The target is a DUF2835 domain-containing protein from Gammaproteobacteria.

Target sequence: MNNTTTNSTYYFFSINVPYSQCEALYSPSAPNVVLVADNGVKVQVPTSRLRQFITSQGVKGRFRMTVNAQLKIVAFERVR

Starting nanobody sequence, numbered sequentially rather than by an antibody scheme: EVQLVESGGGLVQAGGSLRLSCVASGINSGLKASAWYRQPPGNERDWVATIIHSKIYYADSVKGRFTVSRDNAKNTLYLQMNSLEPEDTATYYCWDQDRLIWGQGTLVTVSS

Folding the sequences together gives this model.
Amino acid sequence: MNNTTTNSTYYFFSINVPYSQCEALYSPSAPNVVLVADNGVKVQVPTSRLRQFITSQGVKGRFRMTVNAQLKIVAFERVR
Amino acid sequence: EVQLVESGGGLVQAGGSLRLSCVASGINSGLKASAWYRQPPGNERDWVATIIHSKIYYADSVKGRFTVSRDNAKNTLYLQMNSLEPEDTATYYCWDQDRLIWGQGTLVTVSS
């Protein structure tokens, strides 16, 4: 990892929300959700980032959000 | 191995219709949670519609024009697109939400 503008910050979320509580993530009136990262930090995350991970069982897993030096979300990925 | 293959894309005149198919291979339990996404030229992939359990959700930009359906006996997800507009031009991707697998995409071009 060389000098390539890599001052990224990672936030990890352990999410376990049953499907019955995920319908609001499809609503255009709620474009963001507040998630609590594993380190206790509250992070506002666009619902569009979570929508693709809603399974028939809900949203369950561990996720990594990558934020660049300009505080923009550049990735939201399932890691487990 | 689970693979998703989309088909049915092409060039269509504004106001026209297309039906996209997404066939899943390597599964024996059907497509329980699946979705269509699209990526317009030069843009990020946008959500189009999701079918999960017995509920169907649509993006506001496609409501009333697009219909998702599913045939689990054939492991196939469909997207019926009516009243197409030039802004519907995109590569359309099938997404298996339970398995987190994307298809390869099928290009839809809507001419004015």

All structures described here, and all gains, losses and neutral effects on binding, are computational estimates rather than measurements.

Compared with the starting sequence, the candidate carrying I52Y shows a large loss of predicted affinity. Binder Ile52, in CDR2, rests against target Tyr19, Thr55 and Ser56, between a helix and a loop. With tyrosine in its place, no reliable complex is modelled, so the new contacts are unknown. A long, rigid phenol probably does not fit the space occupied by a compact, branched side chain. The starting sequence remains the parent sequence, on which the next candidate is built.

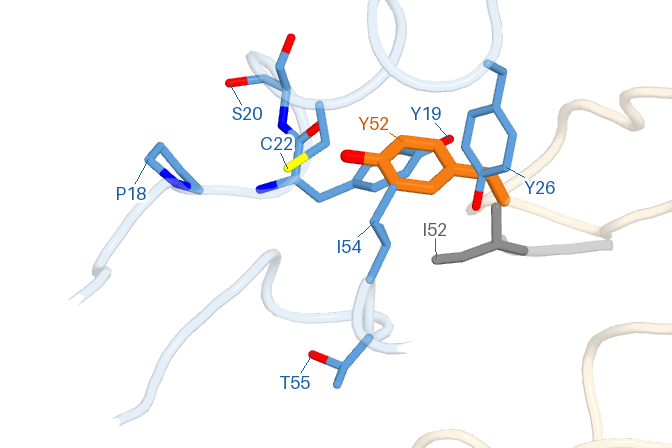
I52Y is overlaid on the parent pose near target Tyr19, Ile54 and Thr55, with the old side chain in gray, the new one in orange and target residues in blue. These views use one predicted model apiece and draw its polar contacts as dashes; the text goes by what most predictions agree on, which may be fewer bonds.

L100F can be called a predicted improvement in binding. In CDR3, binder Leu100 contacts only target Arg78, a strand residue, whereas Phe100 keeps that contact and also reaches target Phe53 and Thr55. The broader ring plausibly bridges strand and loop, offering a flat surface suited to both an arginine and another aromatic side chain. L100F is incorporated into the parent sequence.

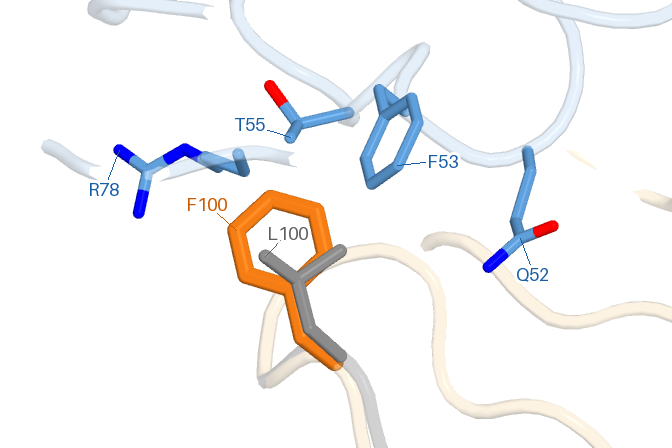
L100F is shown with target Phe53, Thr55 and Arg78.

Binding is next evaluated for D98A, which is predicted to impair it severely. Binder Asp98, in CDR3, forms hydrogen bonds with both the backbone and the side chain of target Ser56. The methyl group of alanine can form neither, and the candidate cannot be placed on the target with confidence. This suggests that the polar attachment to the target loop helps anchor the binder. Asp98 is retained.

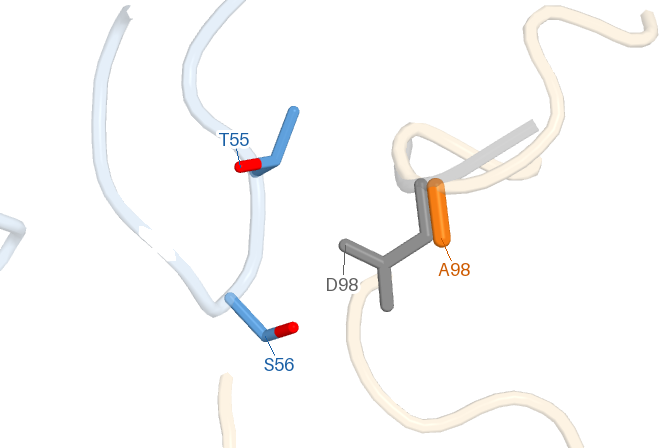
D98A is overlaid on the parent pose beside target Thr55 and Ser56.

Swapping in I52W is expected to leave the nanobody a much weaker binder. In the current parent sequence, Ile52 lies against target Tyr19 and Ser56, while the position of the tryptophan candidate on the target is uncertain. Together with the tyrosine result, this points to a space too confined for a large aromatic ring, and the substitution is discarded.

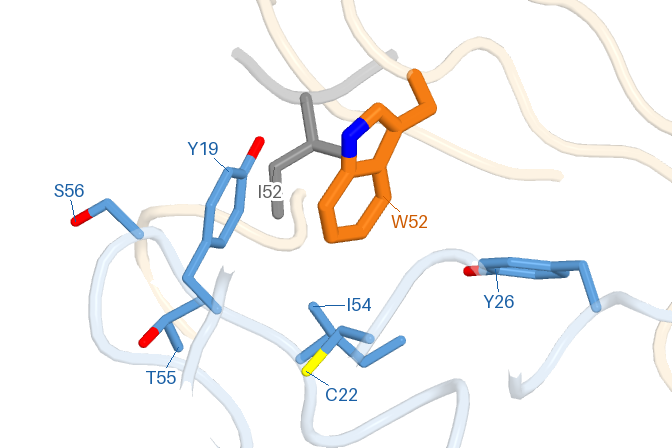
I52W is shown among target Tyr19, Tyr26, Ile54 and Ser56.

Predicted binding strength for the F100D candidate is far lower than for the parent sequence. The substitution removes the binder ring that meets target Phe53, Thr55 and Arg78, and no dependable binding mode remains. Although aspartate could in principle pair with the arginine, the result suggests that nonpolar packing matters more here than a complementary charge. Phe100 stays.

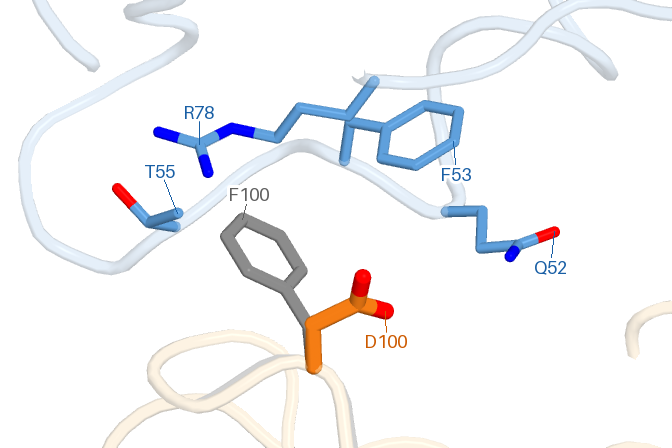
F100D is superimposed on the parent pose near target Phe53, Thr55 and Arg78.

For modelled binding to the target, Y57G is strongly detrimental. Binder Tyr57, in CDR2, hydrogen-bonds to target Tyr19 and Glu23 and lies against target Tyr26, all in the helical part of the site. Glycine removes the whole side chain and adds backbone flexibility, and the resulting complex is poorly defined. This candidate alone cannot distinguish among the effects of the ring, the hydroxyl and the backbone. It is not carried forward.

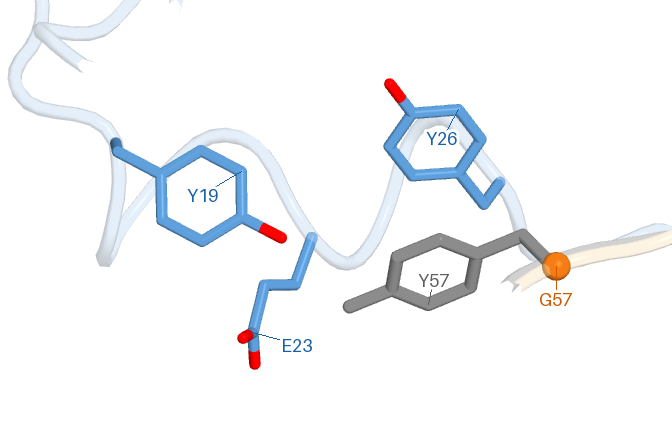
Y57G is overlaid on the parent pose with target Tyr19, Glu23 and Tyr26.

Relative to the parent sequence, the binder carrying Y57N shows a large drop in computed affinity. Asparagine can donate and accept hydrogen bonds, yet the candidate has no convincing placement. Its short amide may fail to reach target Tyr19 and Glu23, and it offers little to replace the ring against target Tyr26. The parent sequence is unchanged.

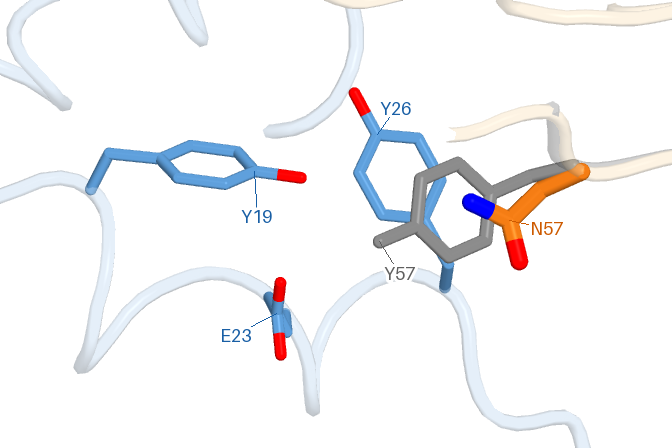
Y57N is superimposed on the parent pose beside target Tyr19, Glu23 and Tyr26.

Y57T counts as a major setback for predicted binding. Threonine keeps a hydroxyl but holds it close to the backbone, and again no trustworthy complex emerges. Glycine, asparagine and threonine all lack the ring that meets target Tyr26, which makes lost aromatic packing a plausible common cause. This substitution is also set aside.

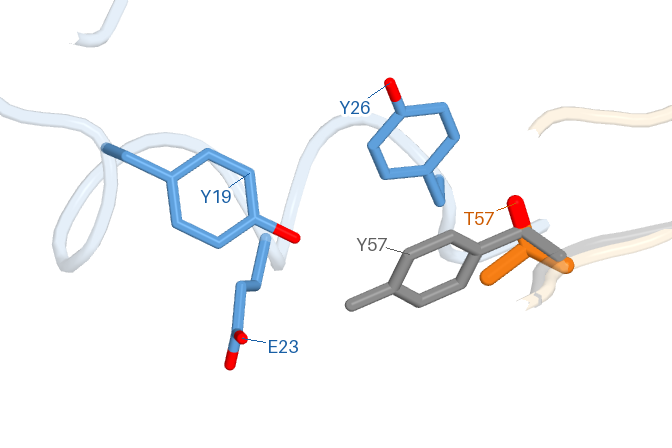
Y57T is laid onto the parent pose near target Tyr19, Glu23 and Tyr26.

Binding is evaluated for H53F, which greatly weakens it in the prediction. Binder His53, in CDR2, contacts target Tyr19 and Ser56 and hydrogen-bonds to the Ser56 backbone. Phenylalanine remains aromatic but is somewhat larger and has no ring nitrogens, and the candidate's orientation on the target is unresolved. The position may therefore need the polar character of the imidazole as well as its flat shape. His53 is kept.

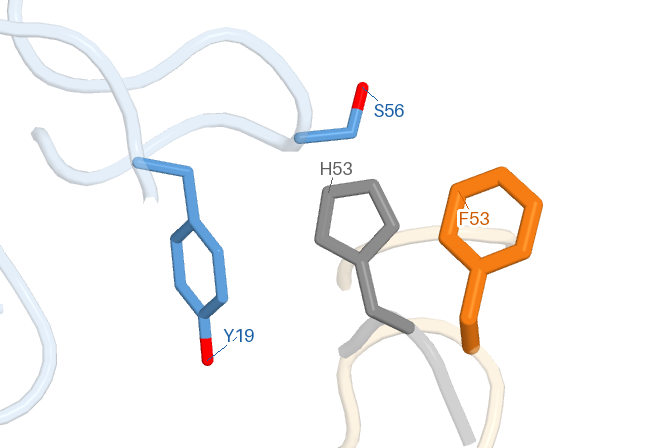
Binder H53F is overlaid on the parent pose beside target Tyr19 and Ser56.

Introducing Y57F is expected to make the nanobody a stronger binder. Binder Phe57 gives up the hydrogen bonds to target Tyr19 and Glu23 but preserves the packing against target Tyr26. Nearby, binder Ile52 gains a contact with target Ile54, and binder Lys55 now packs against target Glu23. The ring thus appears to be the important part of the original tyrosine. Removing the hydroxyl may let CDR2 settle more closely, or may spare the cost of stripping water from a polar group. Y57F joins L100F in the parent sequence.

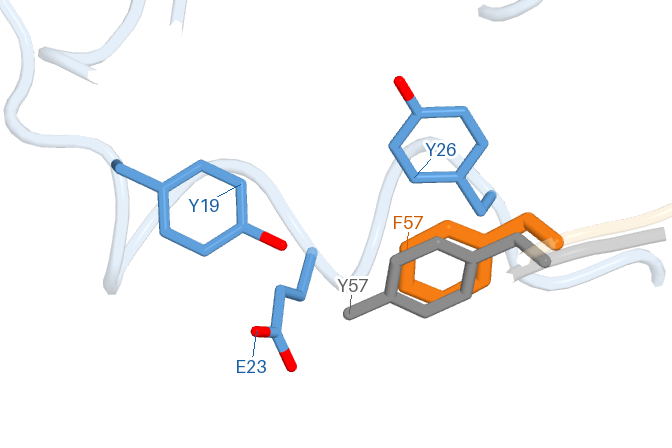
Y57F is shown with target Tyr19, Glu23 and Tyr26.

Computed binding strength for the Q97N candidate is higher than for the parent sequence. Binder Gln97, in CDR3, hydrogen-bonds to the backbone of target Ile54. Asn97 maintains that bond and adds one to the backbone of target Arg51, although binder Ala33 loses its contact with target Thr55. The shorter side chain probably positions its amide better along the target main chain, with less flexibility to lose on binding. Q97N is carried forward with Y57F and L100F.

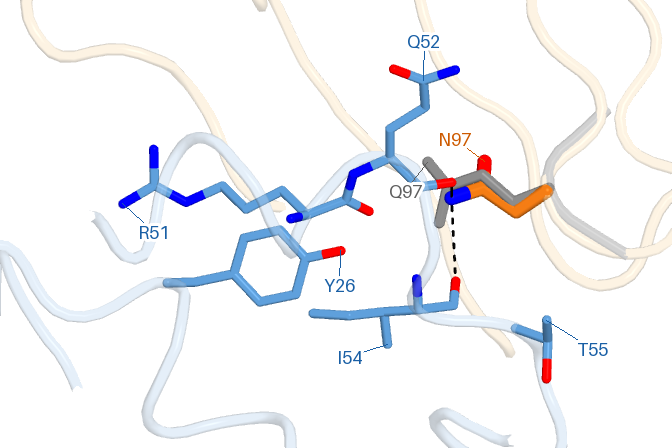
Q97N is shown near target Arg51, Gln52, Ile54 and Thr55.

For predicted binding, W95M is approximately neutral. Binder Trp95, in CDR3, lies against target Gln52 and hydrogen-bonds to its backbone, whereas Met95 retains only the packing. The hydrogen bond therefore seems to add little net benefit, and a flexible nonpolar side chain may cover this spot adequately. With no clear gain, the parent sequence keeps Trp95.

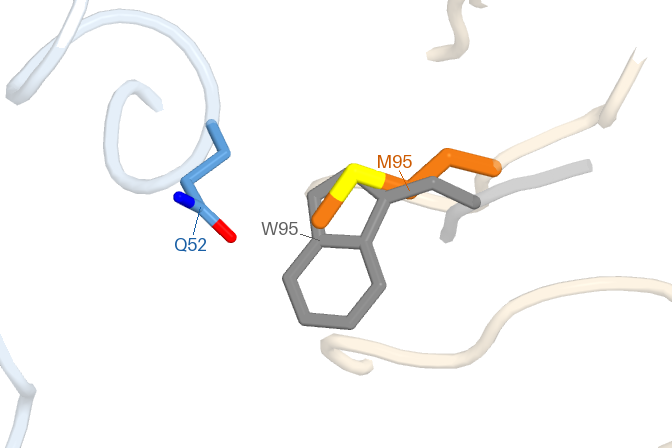
W95M is shown beside target Gln52.

In comparison with the updated parent sequence, a candidate carrying H53F again shows a large loss of predicted affinity. Binder His53 still touches target Tyr19 and Ser56 and bonds to the Ser56 backbone in this background, and its replacement leaves no credible docking arrangement. The gains from Y57F and Q97N apparently do not make the histidine dispensable, and it is retained.

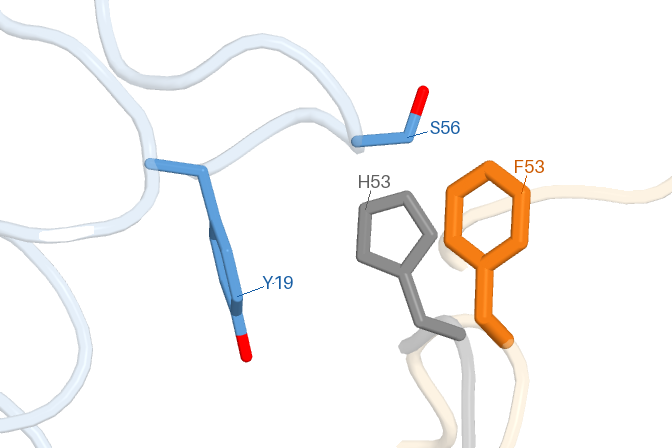
Binder H53F is overlaid on the updated parent pose near target Tyr19 and Ser56.

D98E is best described as about neutral for modelled binding. Binder Glu98 reproduces the hydrogen bonds of aspartate to the backbone and side chain of target Ser56 and adds packing against target Thr55 and Ser56. Meanwhile, binder Ala33 loses contact with that serine. The site seems to tolerate an extra methylene when the carboxylate is preserved, and the packing changes may offset one another. The parent sequence keeps Asp98.

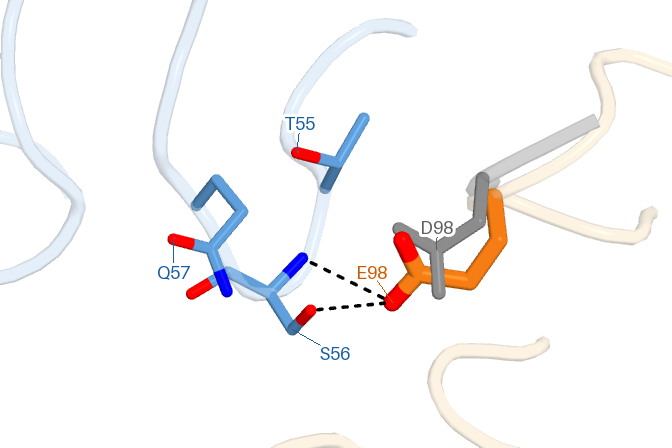
D98E is shown with target Thr55, Ser56 and Gln57.

Binding is then assessed for F100H, which is predicted to reduce it. Where binder Phe100 sits against target Phe53, Thr55 and Arg78, His100 only grazes the latter two. Binder Asn97 also loses its hydrogen bond to the backbone of target Arg51, while binder Ile52 gains a contact with target Thr55. A smaller, more polar ring probably fills this patch less well, consistent with the preference for phenylalanine over leucine and aspartate. Phe100 is retained.

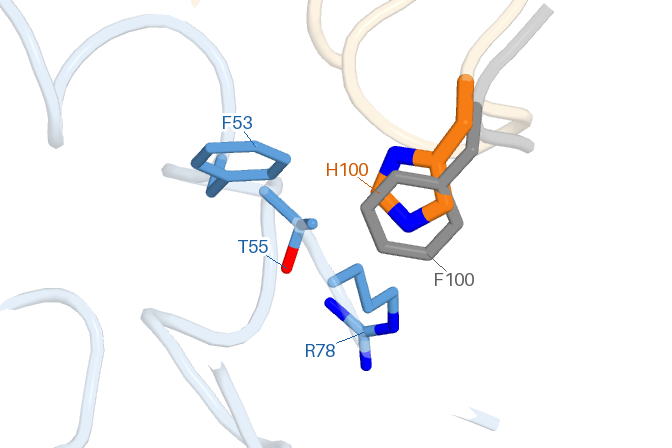
F100H is shown beside target Phe53, Thr55 and Arg78.

Swapping D98A into the current parent sequence is expected to leave a far weaker binder, as it does in the earlier background. Alanine removes the group that hydrogen-bonds to target Ser56, and once more the complex cannot be modelled reliably. Because glutamate is tolerated at this binder position, loss of the carboxylate is the likely cause. The substitution is not adopted.

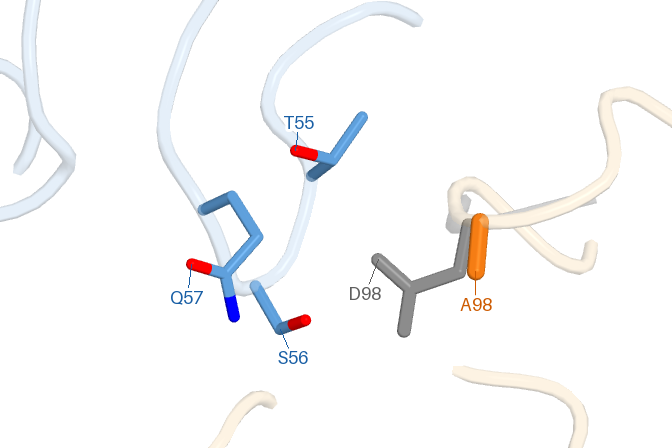
D98A is superimposed on the current parent pose near target Thr55, Ser56 and Gln57.

The best design overall carries Y57F+Q97N+L100F. It is predicted to bind far better than the starting nanobody, and its interface is modelled with confidence.

Final sequence: EVQLVESGGGLVQAGGSLRLSCVASGINSGLKASAWYRQPPGNERDWVATIIHSKIFYADSVKGRFTVSRDNAKNTLYLQMNSLEPEDTATYYCWDNDRFIWGQGTLVTVSS

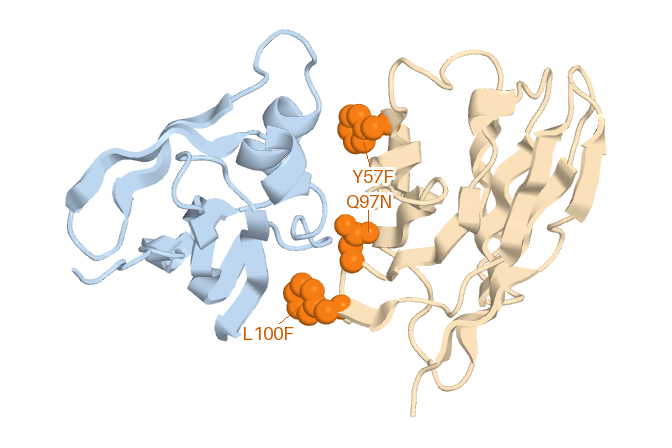
The final complex is shown with the target in pale blue, the binder in pale orange and the Y57F+Q97N+L100F side chains as orange spheres.

The predictions favor a binder that combines hydrogen bonds along target residues Arg51 to Ser56 with aromatic packing on the neighboring surfaces. The polar contacts are best supplied by histidine at binder position 53 and aspartate or glutamate at 98, both directed at target Ser56, and by asparagine at 97, which engages the backbone of target Arg51 and Ile54. Among the residues tried, phenylalanine is preferred at binder position 57, against target Tyr26, and at 100, against target Phe53, Thr55 and Arg78. Binder position 52 favors the compact isoleucine, while 95 accepts tryptophan or methionine against target Gln52. The final model also includes a salt bridge from binder Lys55 to target Glu23 and contacts from binder Ala33, Tyr37, Trp47, Thr50 and Trp102, although no substitution tests their importance.

On the binder, the predictions argue against large aromatic residues at position 52, phenylalanine at 53, small side chains without a ring at 57, removal of the carboxylate at 98, and acidic or smaller polar residues at 100.